# Minibinder designs against an Anaeromyxobacter SPOR domain-containing protein

The target is a SPOR domain-containing protein from Anaeromyxobacter, and the sequence used may be a single domain of it. The site spans its N-terminal segment, a helix, neighbouring strands and an arginine-rich loop.

Target sequence: MARIPMEAFEEGTEIVRVYLAARLEEAQAVEQALDGAGLEYGAETEDLAPPSAFRARRRGVGFWLDAPDADRGVEALERAGLVAGLVRR

The binder is a 91-residue minibinder that faces this site with its second and third helices.

Starting sequence: STRSDYEGLAKLLKKLQREAKKPVITVDDVKALMQAVVNAINVLNELAEQADEAGNPAERYKIDLLSNSFTEFYVKLGDMVAKAKARAAAQ

A model of the two together, with the target as the first chain:
Amino acid sequence: MARIPMEAFEEGTEIVRVYLAARLEEAQAVEQALDGAGLEYGAETEDLAPPSAFRARRRGVGFWLDAPDADRGVEALERAGLVAGLVRR
Amino acid sequence: STRSDYEGLAKLLKKLQREAKKPVITVDDVKALMQAVVNAINVLNELAEQADEAGNPAERYKIDLLSNSFTEFYVKLGDMVAKAKARAAAQ
């Protein structure tokens, strides 16, 4: 199981964002944890904060799973100590 | 200096992007590029903090834009790995 393109999720299936990584070393760790759990996951850039007149839009990496895999994914992330970006929390 | 470090990282992004476009590239090569991107972002985070400490919002803005570009590139590199694996599985 490994990273899949976001468009590879089957039509009609529910997907859930489980993690939003603000830093890339965090994103690497998320990928390692989900791969270690044998899960297929998607990733895409996402906004961390809206832009302002004096601050550029900050972008992070969102991680997505099929809904049936979400609990297994969250458990794997928690076991790896990756809790700061968990969306369900 | 902050200016010199910024310009070096901007040139690094262009270099890494050129390497990703080579006609022959392995999955391991792409993963190495992804690690180089992570390392560059860590330096950019330090530069962003220095710009904030210096009260220089124009510099912070430039650093944030470059950070976003590296982040987008990281995701694109990951997609390259995923697509390469999908093509191999289809054969």

The structures and the effects on binding are all computed, not measured. Each design is made from and compared with the parent, the best sequence up to that point. Mutations always refer to the binder.

Design 1. T71D replaces a helix 3 threonine that rests on target G60. The mutation is predicted to be very harmful. The binder can no longer be placed reliably, so no contacts can be assigned to D71. A carboxylate is probably costly to bury against the target's strand, and it lacks threonine's methyl group for packing.

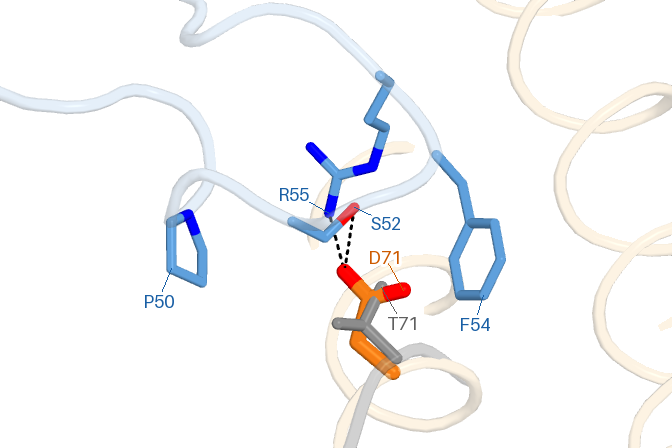
T71D near target P50, S52, F54 and R55, with the old binder laid onto the new pose, the old side chain gray, the new one orange and target residues blue. These views use one predicted model apiece and draw its polar contacts as dashes; the description keeps to bonds found in a majority of the models.

Design 2. Q35N shortens a helix 2 side chain that hydrogen-bonds to target Q28. The prediction is neutral, and the parent stays. N35 makes the same bond, which suggests that either amide can reach this partner.

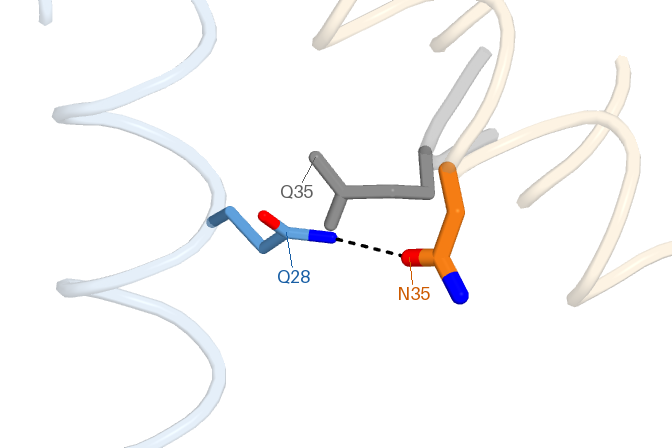
Q35N beside target Q28.

Design 3. Y74W enlarges a helix 3 aromatic that lies against target L24 and Q28 and hydrogen-bonds to E31. This is predicted to be helpful, and the design becomes the parent. W74 gives up the hydrogen bond but packs against target L24, A27, E31 and V61, while binder N42 gains contact with target E25. The broader ring likely fills the space between the target's helix and strand more completely.

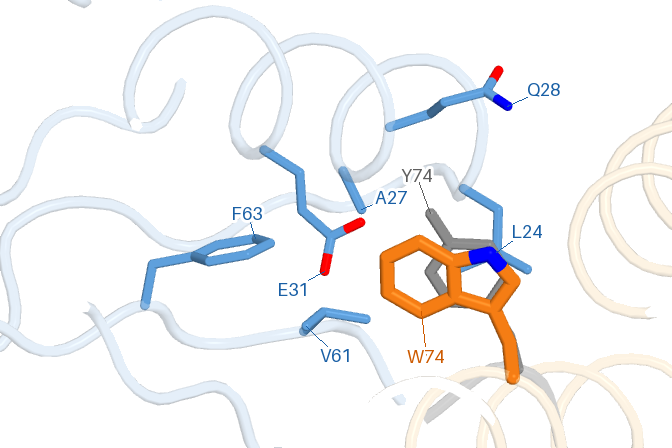
Y74W among target L24, A27, Q28, E31, V61 and F63.

Design 4. Y61L/D79S changes two helix 3 residues: Y61 sits against target R55 and A56, and D79 forms a salt bridge with target R3. Together they are predicted to be harmful. L61 retains only A56, S79 just grazes R3, and binder N42 loses its packing with target E25. The missing charge pair is a plausible cause, though the two effects cannot be separated.

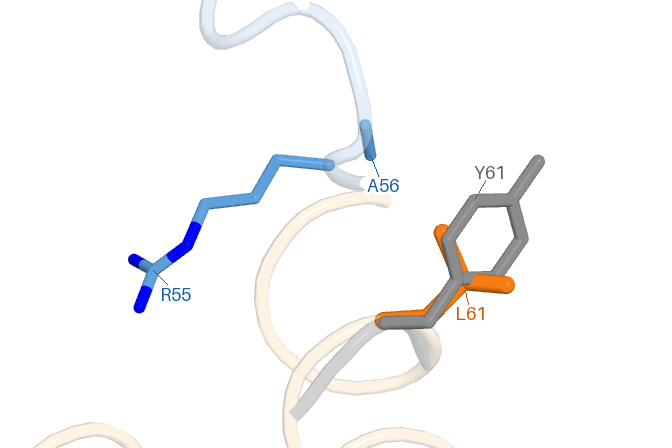
Y61L beside target R55 and A56.

Design 5. V38L/E72W alters a helix 2 valine touching target L24, E25 and Q28, and a helix 3 glutamate that meets target T45 and pairs with R59. The predicted effect is harmful. L38 loses E25, W72 keeps T45 without the salt bridge, and binder Q35 no longer bonds to target Q28. Added bulk, lost charge or both could be responsible.

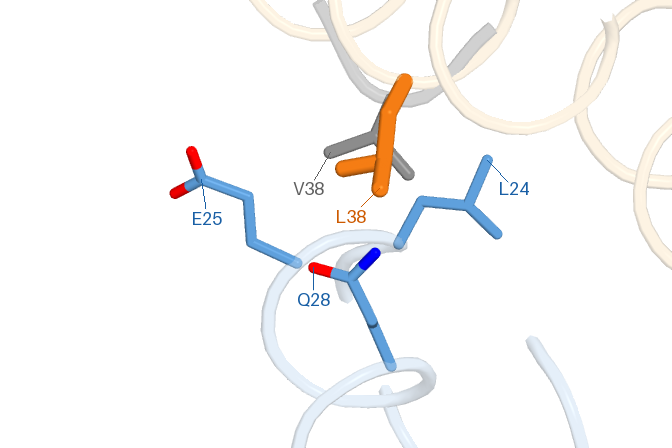
V38L with target L24, E25 and Q28.

Design 6. V75L lengthens a helix 3 residue that nestles against target E44, T45 and V61 and hydrogen-bonds through its backbone to R3. It is predicted to be strongly harmful. L75 keeps that bond but trades target V61 for A43. The salt bridges from binder D79 and K83 to target R3 and E7 disappear, as does packing between binder N68 and target R58. Leucine may be too long here, shifting the helix enough to disturb distant contacts.

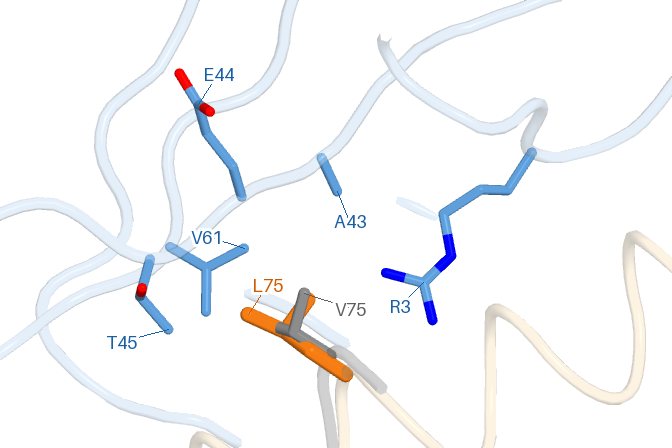
V75L among target R3, A43, E44, T45 and V61.

Design 7. A82L adds bulk where helix 3 meets target R3, I4 and P5. The modelled result is very harmful. L82 touches the same residues, but neighbouring binder K83 loses its packing with target P5 and its salt bridge to E7. Alanine probably lets the target's N-terminal segment lie closer than a large side chain allows.

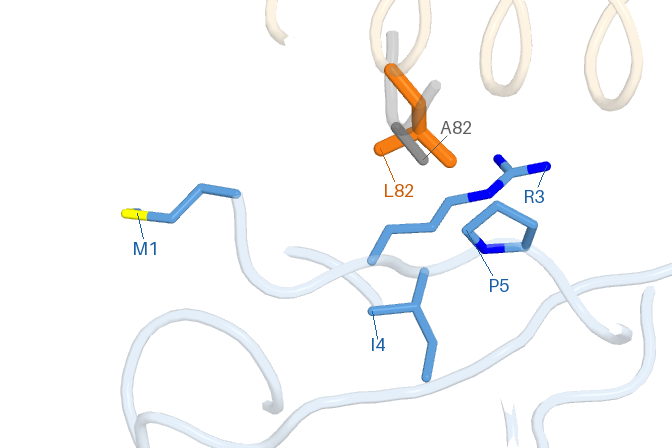
A82L beside target M1, R3, I4 and P5.

Design 8. M34V/N68Y involves both interface helices. M34 in helix 2 has no lasting target contact, whereas N68 in helix 3 hydrogen-bonds to the backbone of target R57 and R59 and packs against R58 and R59. The pair is predicted to be highly harmful. Y68 bonds and packs only with R59, and binder Q35 and N42 lose their hydrogen bonds to target Q28 and E25. A ring likely cannot reproduce the small amide's fit to the backbone, although M34V may contribute.

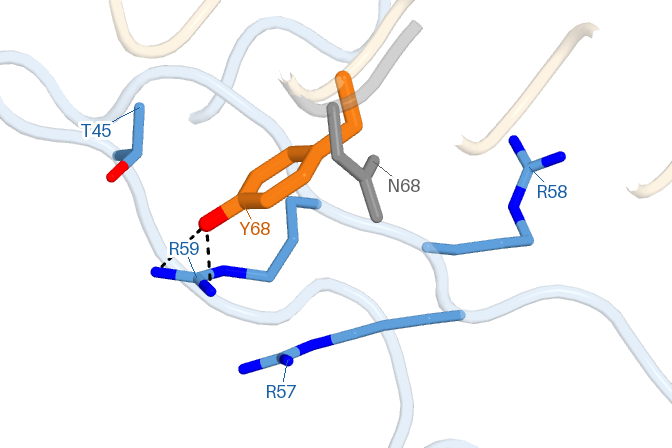
N68Y with target T45, R57, R58 and R59.

Design 9. K83R/A86M lies near the end of helix 3, where K83 touches target P5 and pairs with E7, and A86 makes no consistent contact. The combination is predicted to be helpful, and both mutations pass into the parent. R83 preserves lysine's contacts, while M86 reaches target P5 and A8. Methionine plausibly extends the interface over this nonpolar patch, but neither mutation is tested alone.

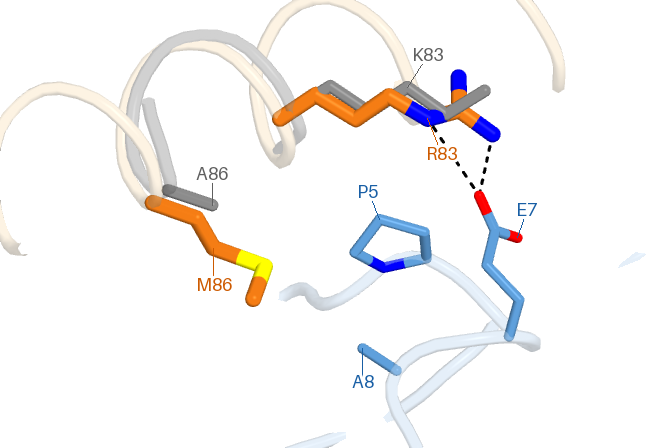
K83R/A86M beside target P5, E7 and A8.

Design 10. G78N puts a side chain on a helix 3 glycine that only brushes target R3. A large harmful effect is predicted. N78 packs against R3 and hydrogen-bonds to target E31, yet the backbone bond from binder V75 to R3 is lost. Glycine may leave the room that this arginine needs to reach the binder's backbone.

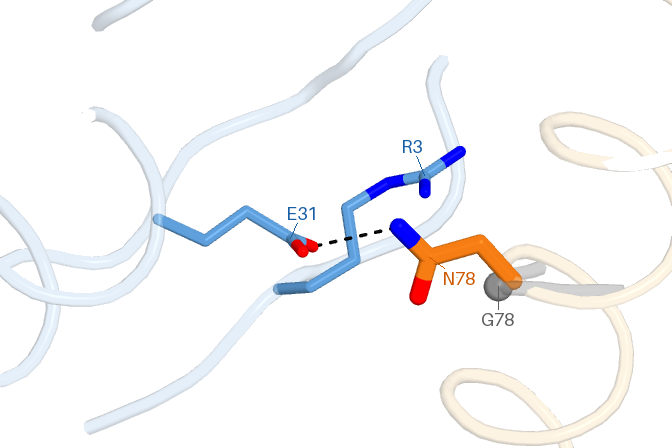
G78N with target R3 and E31.

Design 11. T71S removes a methyl group from a helix 3 residue that, in this parent, lightly touches target L24, T45, R59, G60 and V61. The change is predicted to be very harmful. S71 stays loosely near the first three but loses G60 and V61. Taken with T71D, this suggests a snug space suited to threonine's branched, uncharged shape.

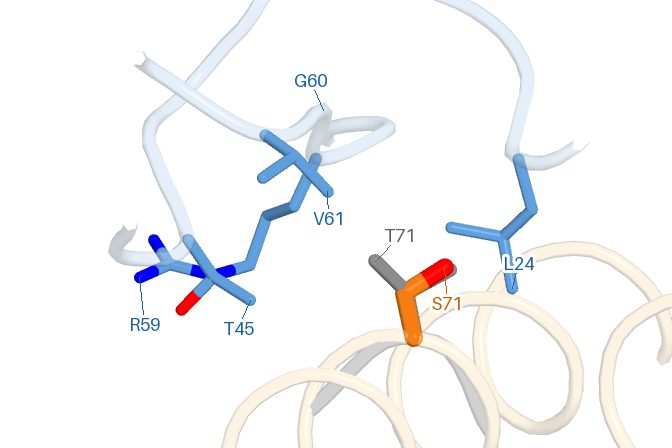
T71S among target L24, T45, R59, G60 and V61.

Design 12. A82I places a β-branched residue where the helix 3 alanine contacts target R3, I4 and P5. The prediction is strongly harmful. I82 loses I4, and binder R83 and M86 part from target P5 and A8 respectively, although binder T71 gains packing with target G60. As with leucine, extra volume seems to hold the end of the helix away from the target.

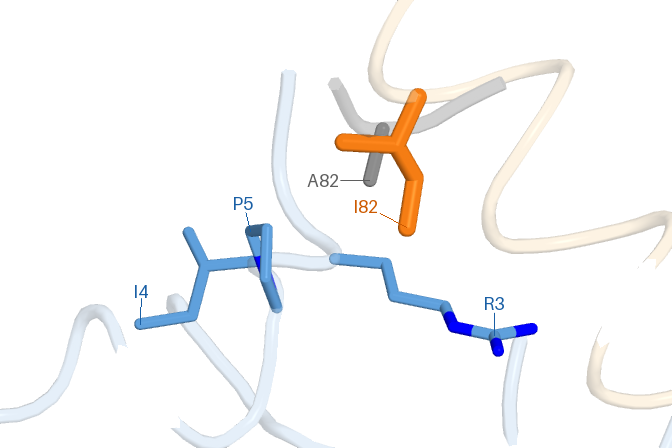
A82I beside target R3, I4 and P5.

Design 13. D64L replaces a helix 3 aspartate that lies against target R58 and forms a salt bridge with it. This is predicted to be harmful. L64 packs against target R57 and R58, while binder D52 and R60 lose their contacts with target R55. An acid probably suits this positively charged region better than a nonpolar group of similar shape.

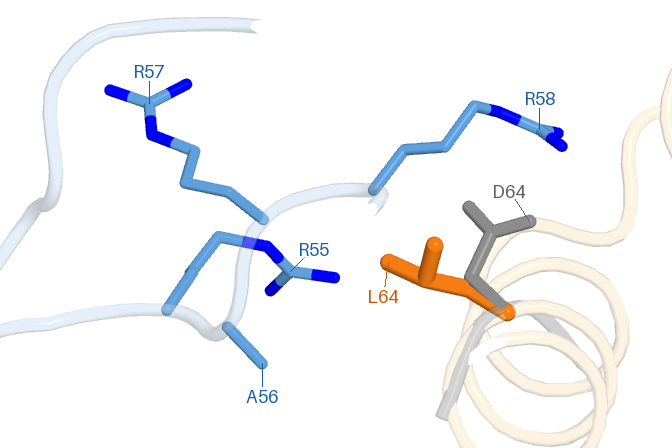
D64L with target R55, A56, R57 and R58.

Design 14. S67D/N68Q changes neighbours in helix 3: S67 skims target R58, and N68 bonds to the backbone of target R57 and R59. The two are predicted to be very harmful together. D67 finds no stable partner, and Q68 touches R59 without the backbone bonds. Binder Q35, V38 and D52 also lose interactions with target Q28, L24 and R55 respectively. As in design 8, asparagine's exact reach may matter, but the accompanying mutation leaves this uncertain.

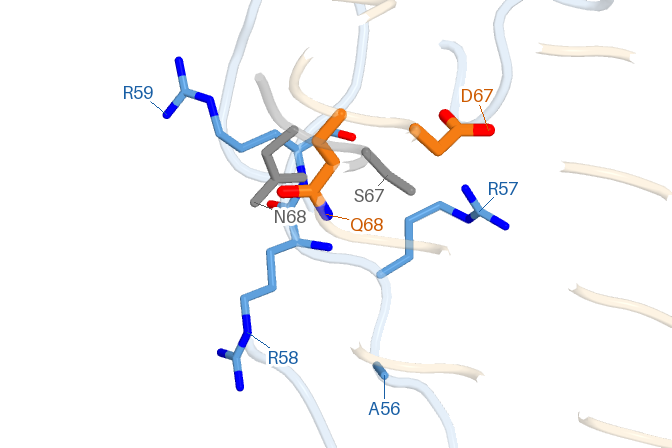
S67D/N68Q beside target A56, R57, R58 and R59.

Design 15. I41S swaps a helix 2 isoleucine resting on target L24 for a small polar residue. It is predicted to be very helpful, and the design becomes the parent. S41 still touches L24. Binder N45 now packs against target R23, binder T71 settles on target G60, and binder E72 hydrogen-bonds to target T45. These scattered gains suggest that the smaller residue lets both helices seat more closely.

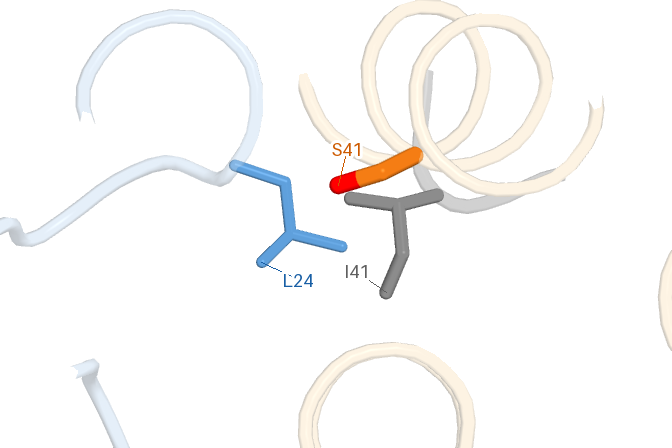
I41S beside target L24.

Design 16. K22R exchanges basic residues at a binder loop position with no persistent target contact. The swap is predicted to be harmless but brings no gain, so it is not kept. R22 also stays clear of the target, which probably explains the result.

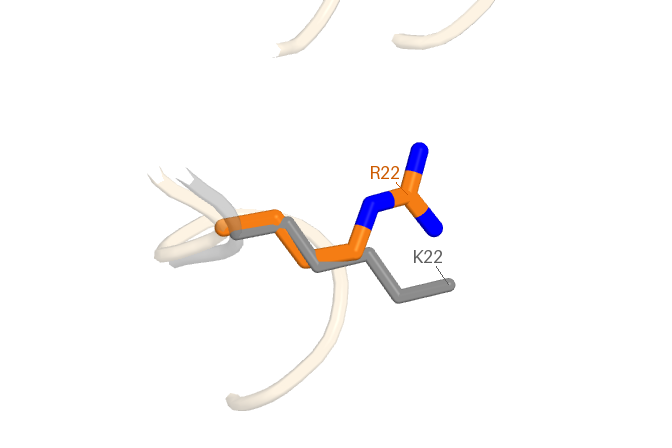
K22R, with no target residue close enough to be drawn.

Design 17. N45H/Y61R changes a helix 2 asparagine touching target R23 and the helix 3 tyrosine on target R55 and A56. The predicted effect is neutral, leaving the parent in place. H45 keeps R23, and R61 touches A56 and bonds to the backbone of R55. Binder N42 gains hydrogen bonds to target R23 and E25. The contacts do not explain why these extra bonds bring no advantage.

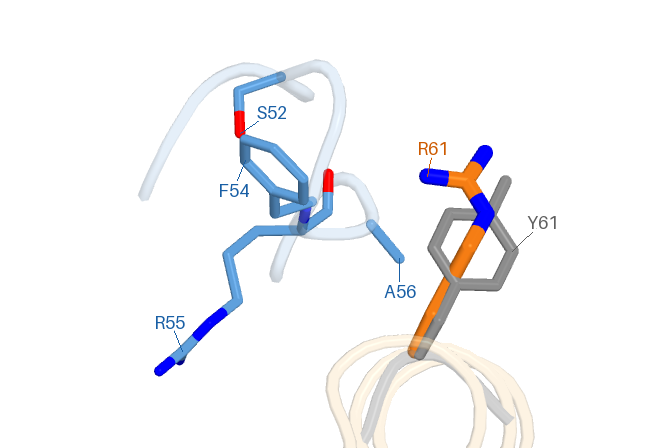
Y61R with target S52, F54, R55 and A56.

Design 18. Y61R alone replaces the tyrosine lying against target R55 and A56. It is predicted to be harmless, with no benefit, and is not carried forward. R61 keeps the A56 contact, and binder N45 gains a hydrogen bond to target R58. An aromatic ring appears dispensable here, perhaps because arginine's long stem supplies enough packing.

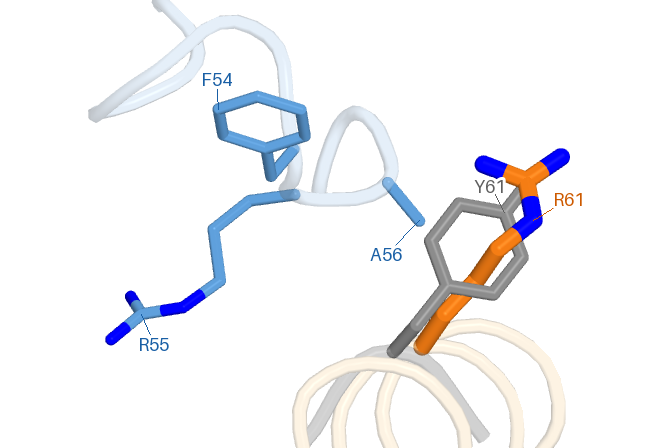
Y61R beside target F54, R55 and A56.

The best overall is design 15, which carries I41S/Y74W/K83R/A86M. It ranks far above the starting sequence in the predictions, and its interface is modelled with confidence.

Final sequence: STRSDYEGLAKLLKKLQREAKKPVITVDDVKALMQAVVNASNVLNELAEQADEAGNPAERYKIDLLSNSFTEFWVKLGDMVARAKMRAAAQ

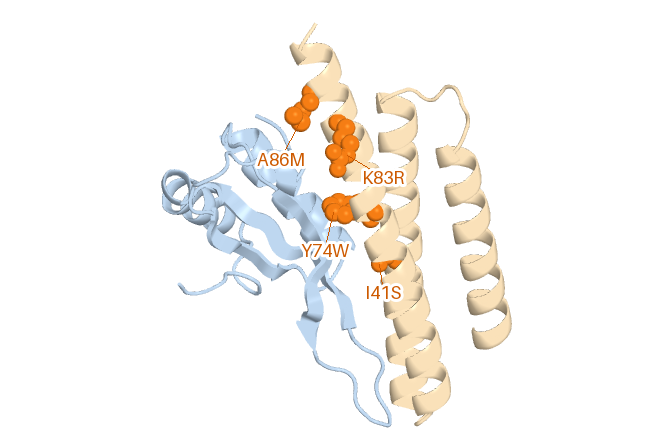
The whole final complex, with the target pale blue, the binder pale orange and side chains that differ from the start as orange spheres.

Against this target, the predictions favor a closely seated helix 3 with compact residues at binder T71, V75, G78 and A82. Larger side chains are favored where they appear to have room: binder W74 between the target's helix and strand, and R83 together with M86 over target P5, E7 and A8. On helix 2, serine is strongly preferred to isoleucine at position 41, opposite target L24, while position 35 accepts either amide. Binder position 61 accepts tyrosine or arginine.

The favored designs also meet the target's arginines with acids, placing binder D64, E72 and D79 at target R58, R59 and R3, and they keep binder N68 bonded to the target's backbone. Of these four positions, only 64 is tested alone. The predictions argue against removing these polar groups, replacing T71 with aspartate or serine, or adding bulk at binder positions 75, 78 and 82, even when the new side chain makes contacts of its own.